# Fitting a helical minibinder to UPF0342 protein SAMN05444406_10633

The surface the binder covers is mostly helical, with an adjoining stretch of loop, and it mixes hydrophobic side chains with glutamines, serines and charged residues. It belongs to UPF0342 protein SAMN05444406_10633 from Eubacteriales, and the binder is an 84-residue minibinder.

Target sequence: MNVYDKAHELARALSASKEYRDYKAAKEKIYQDEANKRMLKDFKKRQFQLQAAFLSGKQPNEEELDKFRKLSELIQHSPAISNFLQAEYRLNTLISDIYKILSEAVDMDLDFMQEDEKEGDKEK

Starting binder sequence: MTFLRAFLIALLLQAARDFITFFVANAGGKSDREAERFLQDFLRELRRREGPMARSPEEVGMVERAERIIRAMFPALRRLFPPS

Backbone model:
């Protein structure tokens, strides 16, 4: 069994998937409209800023929240952007599930390396 | 950092991002009942996807942390998008 042959089979299946076709179609519709492209880019930027604040245990300030609210109101009037965000989620979920399968199949020894470094430091 | 721990951290980041995306797309402006249902459905799906992979107390803790962060996001996002 050739691991690379199986990887190419997986890549072909992914490229032919409903999730990827839906994502491509939704992305193309976004790219036909410069206003949608700019709004999506700004939404992604604000989304990342909110995500980072919550993950660090901080609350976003009111200015950041207000900018996100205003942009989200504009996006609610764009079915193209809403459809793209849902298609992107479904594709990202599929890709994440593939990574889980791969990570469960291969037991990489990062714990062992980390333990060796700590053990060596103590002995020095 | 272990490979599995790094992967679980990435899943935490993705879940928080996805919640923001789906809240805007599916729960904004909805009734309190509909928004709460969206929250619970999202958390149920998170547990369904990630629960079987969490085998150690650390891994369980990371899934639980993701849930806590999402629950903390909910009132902030809800304030931004009250019932219409």
């Amino acid at each position: 069994m050739n691991v690379y042959d199986k990887a190419h089979e997986l890549a072909r299946a992914l490229s032919a998937s409903k999730e990827y076709r839906d994502y491509k179609a939704a992305k193309e519709k976004i790219y036909q409209d410069e206003a949608n492209k700019r709004m999506l880019k700004d939404f992604k930027k604000r989304q990342f800023q909110l995500q980072a604040a919550f993950l660090s245990g901080k609350q976003p300030n009111e200015e950041e929240l207000d900018k996100f609210r205003k942009l989200s109101e504009l996006i609610q009037h764009s079915p193209a952007i809403s459809n793209f965000l849902q298609a992107e989620y479904r594709l990202n979920t599929l890709i994440s599930d593939i990574y889980k399968i791969l990570s469960e199949a291969v037991d990489m020894d990062l714990d062992f390396m980390q333990e060796d470094e700590k053990e060596g430091d103590k002995e020095k | 950092m272990t490979f599995l721990r790094a992967f679980l951290i990435a899943l935490l980041l993705q879940a928080a991002r996805d919640f923001i995306t789906f809240f805007v797309a599916n729960a904004g402006g909805k009734s309190d009942r509909e928004a709460e249902r969206f929250l619970q459905d999202f958390l149920r799906e998170l547990r369904r996807r990630e629960g079987p992979m969490a085998r150690s107390p650390e891994e369980v803790g990371m899934v639980e942390r993701a849930e806590r962060i999402i629950r903390a996001m909910f009132p902030a996002l809800r304030r931004l998008f009250p019932p219409s």

Every structure and binding effect described here is computed, and none is measured. Each trial mutates the binder that ranks highest so far, the running best, and is compared with it.

## Along the binder's first helix

What does A25L, late in the first helix, do to the starting design?

Computed binding goes up sharply, and the variant becomes the running best. With Ala25 the binder cannot be placed reliably on the target, whereas Leu25 rests against the target's Ser82 and Leu85. The longer hydrophobic side chain probably supplies an anchor that a lone methyl group cannot.

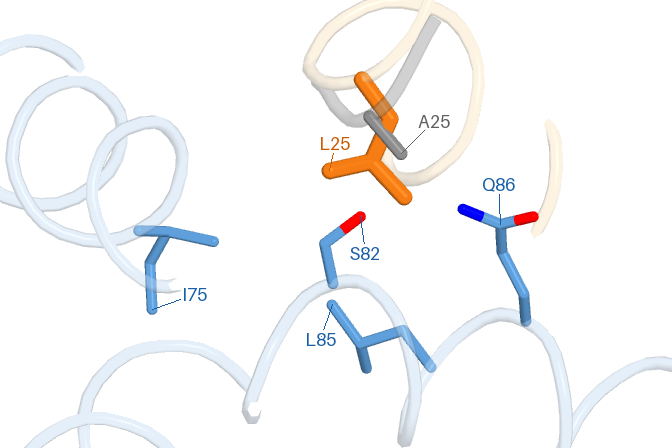
A25L is shown with target Ile75, Ser82, Leu85 and Gln86, with the old side chain in gray, the new one in orange and target residues in blue. Each close-up shows one of several predicted models, with close polar atoms joined by dashes; only those that persist from model to model count as bonds in the text.

How does R5E, a charge reversal early in the same helix, fare?

It is predicted to be neutral, so the running best stays. The binder's Arg5 lies near a like charge, the target's Lys118, while Glu5 has no lasting contact. Any relief from repulsion may be offset by losses elsewhere: the binder's Ala16 and Met73 leave the target's Gln51, and its Arg79 loses a salt bridge to target Glu62.

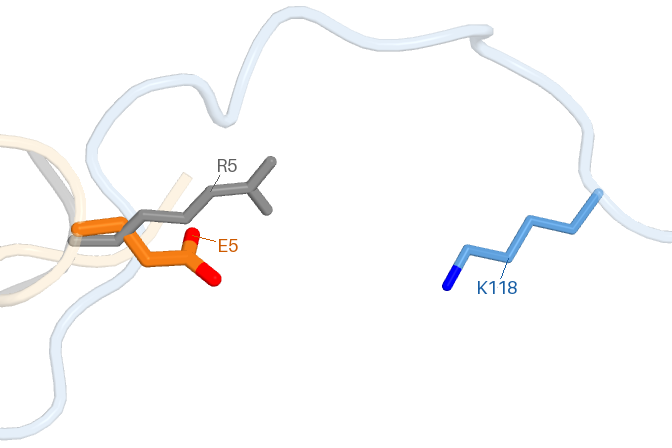
R5E is shown with target Lys118.

What follows from R17Y, in the middle of this helix?

The variant ranks about the same and is set aside. Like the arginine, Tyr17 lies against the target's Gln47 and shares a backbone hydrogen bond with it. It adds a hydrogen bond to target Lys44, which may be worth little because both partners could bond to water instead.

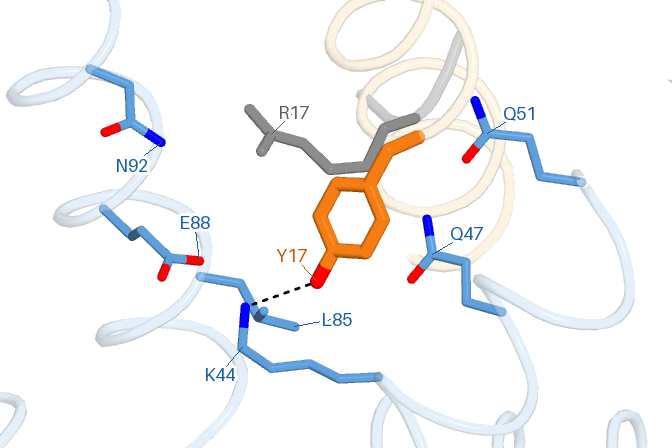
R17Y appears among target residues including Lys44, Gln47 and Gln51.

What happens when L25E is paired with L77M in the third helix?

The calculation disfavors the pair. Glu25 only grazes the target's Ser82, Leu85 and Gln86, giving up the leucine's close fit. Binder position 77 stays marginal, brushing target Leu50 and Phe68 before and Phe54 and Phe68 after. A charge in place of the hydrophobic anchor is the likelier cause, though this trial cannot separate the mutations.

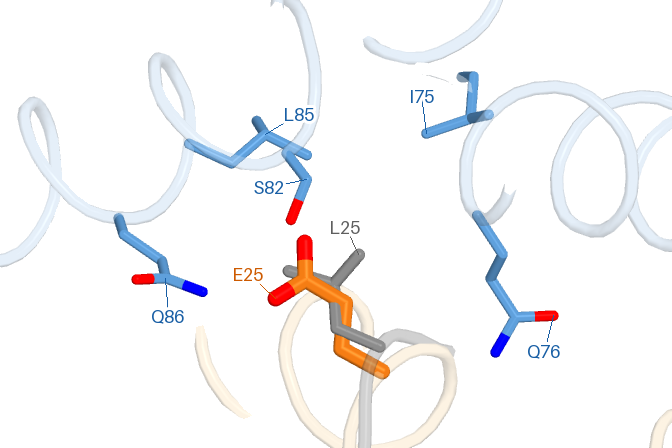
L25E is shown with target Ile75, Gln76, Ser82, Leu85 and Gln86.

How does the neighboring position respond to V24S?

Computed binding holds level, and valine stays. Ser24 keeps a backbone hydrogen bond to the target's Gln76 but loses the valine's packing against Phe68, Ser72 and Gln76. New contacts may compensate, as the binder's Arg17 engages target Gln51 and its Phe81 meets target Phe68.

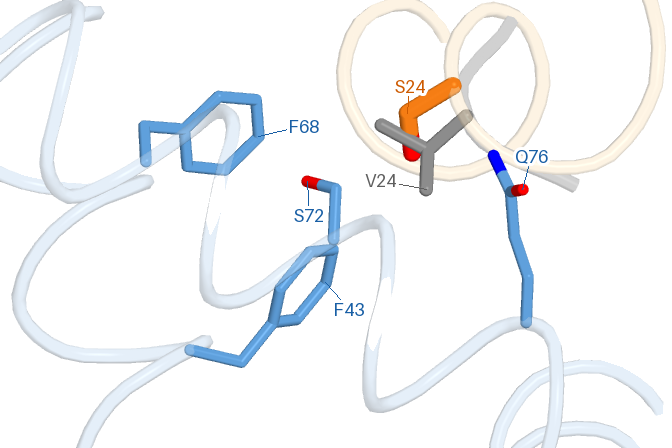
V24S is drawn beside target Phe43, Phe68, Ser72 and Gln76.

## The other helices and the tail

Does E50D, in the binder's second helix, change the ranking?

It makes no appreciable difference and is not kept. Either acid makes only glancing contact with the target's Lys100, so side-chain length seems to matter little here. The contacts of binder Met73 with target Gln51 and binder Arg79 with target Glu62 again disappear without an evident cost.

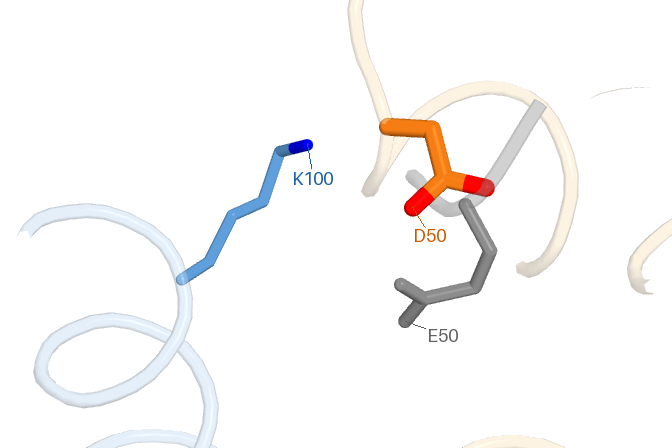
E50D is shown next to target Lys100.

What is the effect of F81Q, in the loop after the third helix?

It is predicted to be deleterious. The ring of the binder's Phe81 lies against the target's Arg69 and Ser72, and glutamine exchanges that packing for a hydrogen bond to target Gln76. The polar bond apparently does not replace a broad aromatic face. The binder's Thr21 also loses contact with target Leu85.

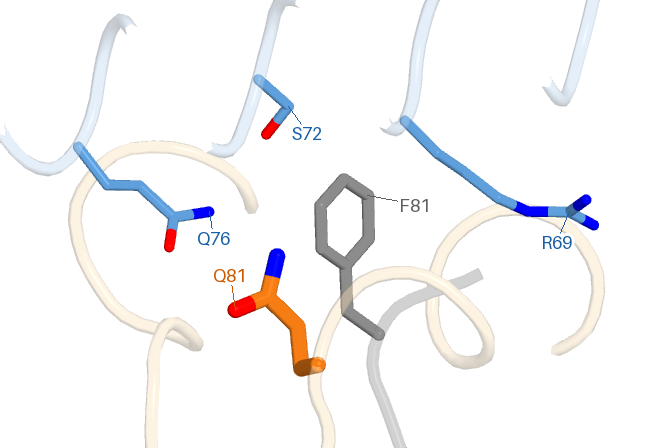
F81Q appears with target Arg69, Ser72 and Gln76.

Where does A76V, in the third helix, rank?

It ranks better and joins Leu25 in the running best. The binder's Ala76 scarcely reaches the target's Phe54, while Val76 nestles against both Phe54 and Leu65. The added methyl groups plausibly fill a gap over this hydrophobic patch.

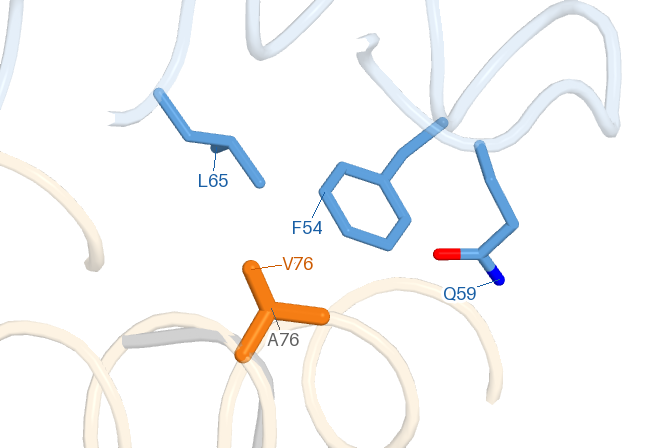
A76V is shown with target Phe54, Gln59 and Leu65.

## The flanks of the interface

What comes of F7Q, early in the first helix?

The predicted effect is neutral, and the running best is unchanged. The binder's Phe7 touches the target's Ser96, Tyr99 and Lys100, whereas Gln7 retains only Tyr99. The binder's Phe3 also parts from target Ser103 and Leu110. That so much can go without a penalty suggests the ring at position 7 brings little net benefit.

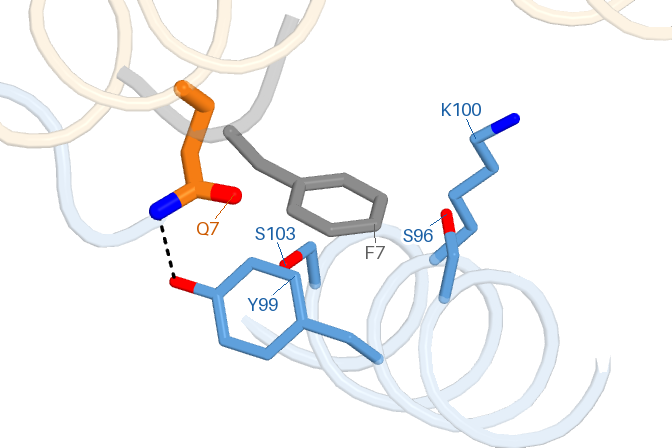
F7Q is drawn with target Ser96, Tyr99, Lys100 and Ser103.

How does the end of the third helix respond to L80P?

Computed binding goes down. The binder's Leu80 sits against the target's Leu65 and Arg69, while proline merely skims Arg69. Proline also lacks the amide hydrogen used in helical hydrogen bonds, so local distortion may add to the cost of the lost packing.

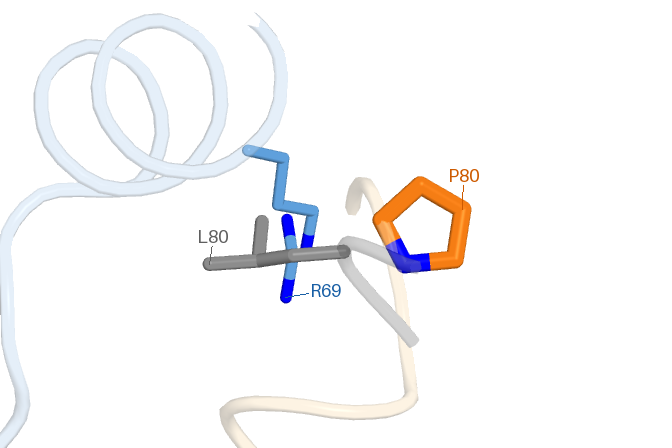
L80P is shown near target Arg69, with the old binder laid onto the new pose.

What does M53D do in the second helix?

The ranking hardly moves, and methionine is retained. The binder's Met53 leans on the target's Lys100, but Asp53 finds no stable partner, despite a charge that could complement the lysine. Either the methionine contact is worth little, or a new one between binder Leu12 and target Leu55 makes up for it.

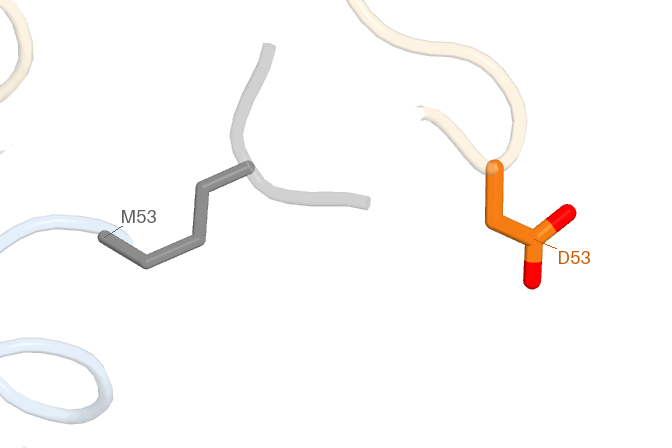
M53D is shown with the old binder laid onto the new pose and no target residue close enough to draw.

## The middle of the interface

How do Q14I and V24M, both in the first helix, fare together?

They rank worse. Binder position 14 stays at the edge of contact with the target's Asn92. Met24 keeps the valine's contacts with target Ser72 and Gln76 but trades Phe68 for Phe43 and Ile75. Farther away, the binder's Phe3 and Phe7 lose some packing, and its Arg48 nears the like charge of target Lys100. The longer methionine may shift the helix, but neither mutation can be blamed alone.

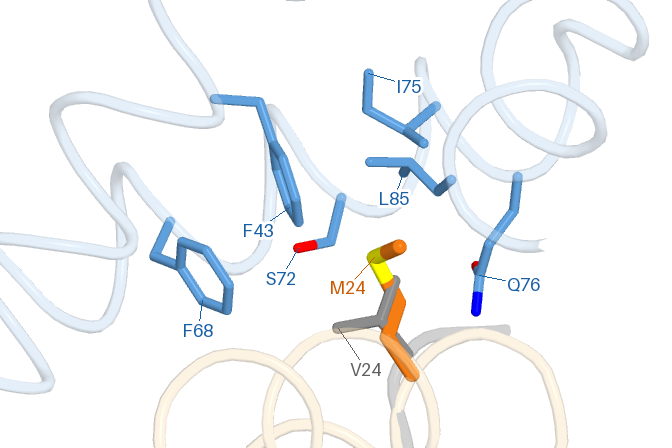
V24M appears among target residues including Phe43, Phe68, Ser72, Ile75 and Gln76.

What about I20V in the first helix, combined with M73Q in the third?

This combination is disfavored by the calculation. The binder's Ile20 fits among the target's Gln47, Leu50, Gln51 and Phe68, and the shorter valine reaches only Phe68. Gln73 keeps the methionine's contact with target Phe54 but loses Gln51. Since that loss also occurs in neutral trials, thinner packing at position 20 is a plausible cause, although a polar amide against Phe54 could contribute too.

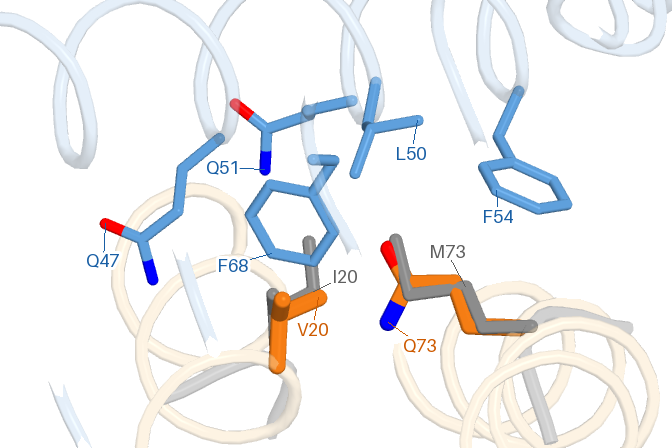
I20V and M73Q are shown with target Gln47, Leu50, Gln51, Phe54 and Phe68.

## The two ends of the first helix

What happens with F7V?

The variant ranks far better and becomes the running best. Val7 keeps the contact with the target's Tyr99 and meets Ser103 in place of Ser96 and Lys100. The binder's Leu11 takes over those two, and its Phe3 gains target Leu102. A compact hydrophobic side chain seems to let its neighbors settle against the target. Removing the ring is evidently not enough, since glutamine brings no gain.

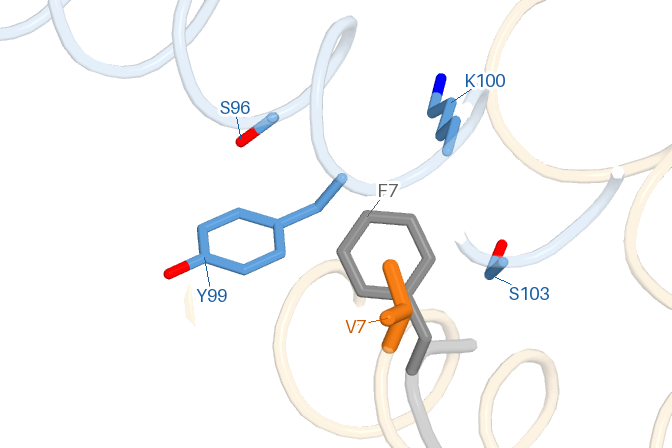
F7V is drawn with target Ser96, Tyr99, Lys100 and Ser103.

How does L25Q compare with this running best?

It lowers computed binding. Gln25 still touches the target's Leu85, but it replaces packing on Ser82 with a hydrogen bond to that residue's backbone. The binder's Phe22 also loses target Gln86. Together with the alanine and glutamate variants, this suggests that the site prefers a sizable nonpolar side chain.

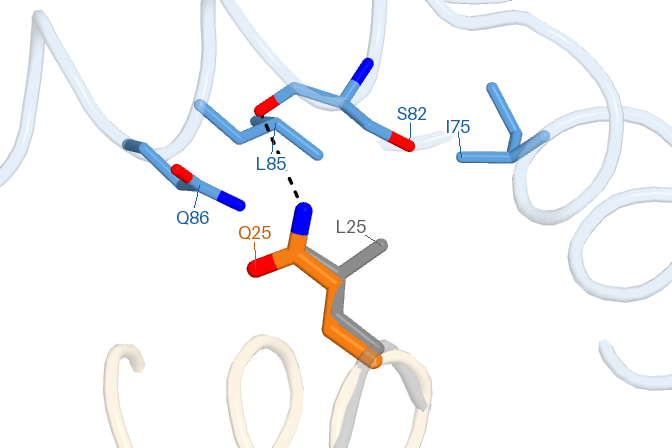
L25Q is shown beside target Ile75, Ser82, Leu85 and Gln86.

What does the calculation make of V7D?

The mutation is predicted to be deleterious. Asp7 touches and hydrogen-bonds to the target's Tyr99 but loses Ser103. The backbone pairing of binder Met1 with target Leu110, and of binder Phe3 with target Met108, also disappears. A carboxylate is costly to shield from water and may unseat this end of the binder.

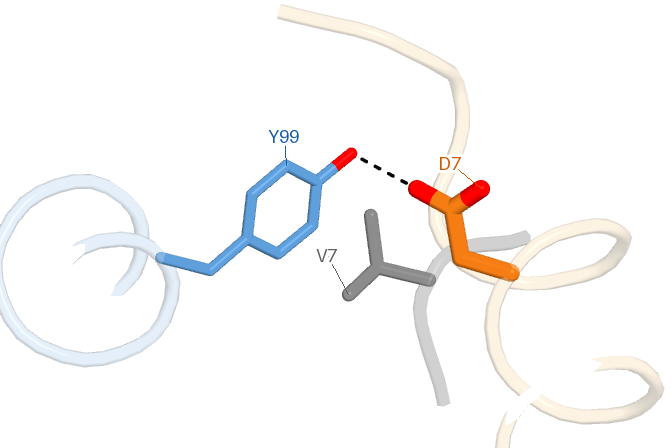
V7D is shown with target Tyr99, with the old binder laid onto the new pose.

What results from L4R, early in the first helix, together with G28A in the loop after it?

The pair is favored by the calculation, and both mutations are kept. Leu4 only brushes the target's Ser103 and Glu104, whereas Arg4 rests on Ser103 and forms a salt bridge and a backbone hydrogen bond with target Asp107. The binder's Thr2 and Phe3 gain hydrogen bonds to Asp107 as well. Ala28, like the glycine, hardly reaches target Gln76. The contacts point to the arginine, but it is not tested alone, and alanine could help by stiffening the loop.

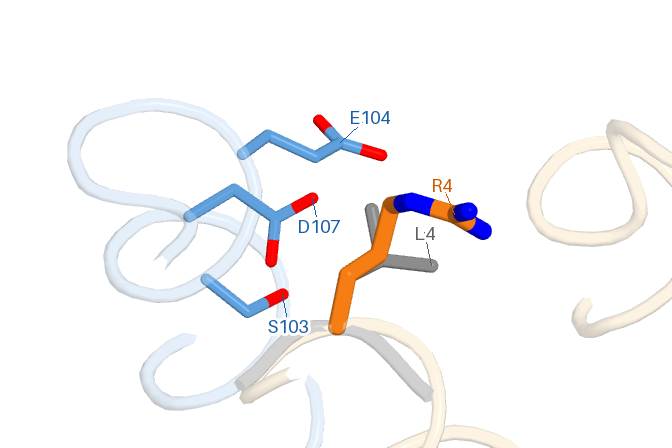
L4R appears with target Ser103, Glu104 and Asp107.

## The whole interface

The best design overall carries L4R, F7V, A25L, G28A and A76V. It ranks far better than the start, and its interface is predicted with confidence.

Final binder sequence: MTFRRAVLIALLLQAARDFITFFVLNAAGKSDREAERFLQDFLRELRRREGPMARSPEEVGMVERAERIIRAMFPVLRRLFPPS

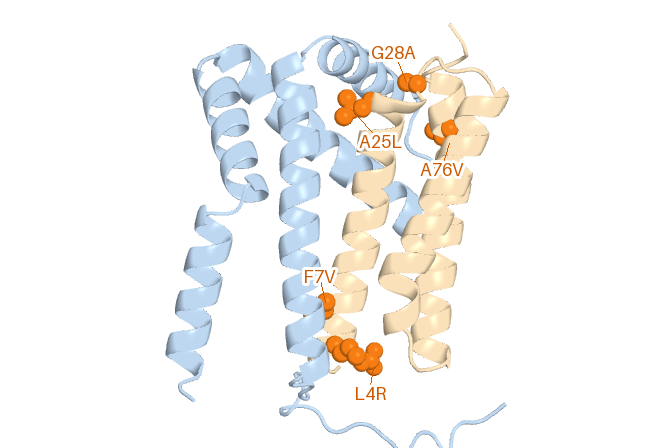
The final complex is shown with the target in pale blue, the binder in pale orange and the side chains that differ from the start as orange spheres.

What does this target want from a binder?

The predictions favor hydrophobic side chains sized to their sites: leucine at binder position 25 against target Ser82 and Leu85, a compact valine at 7 against target Tyr99 and Ser103, and valine at 76 against target Phe54 and Leu65. They also favor keeping the binder's Leu80 and Phe81 over the target helix that carries Leu65, Phe68 and Arg69. On the weaker evidence of paired mutations, they support Ile20 and Met73 in the middle of the binder's interface, and Arg4, facing target Asp107, together with Ala28.

The predictions disfavor a polar side chain at binder position 25 or 81, an acid at 7 and proline at 80. Extra size is not always rewarded, as phenylalanine at 7 shows, and at the hydrophobic anchors a new hydrogen bond is not predicted to repay the packing it displaces.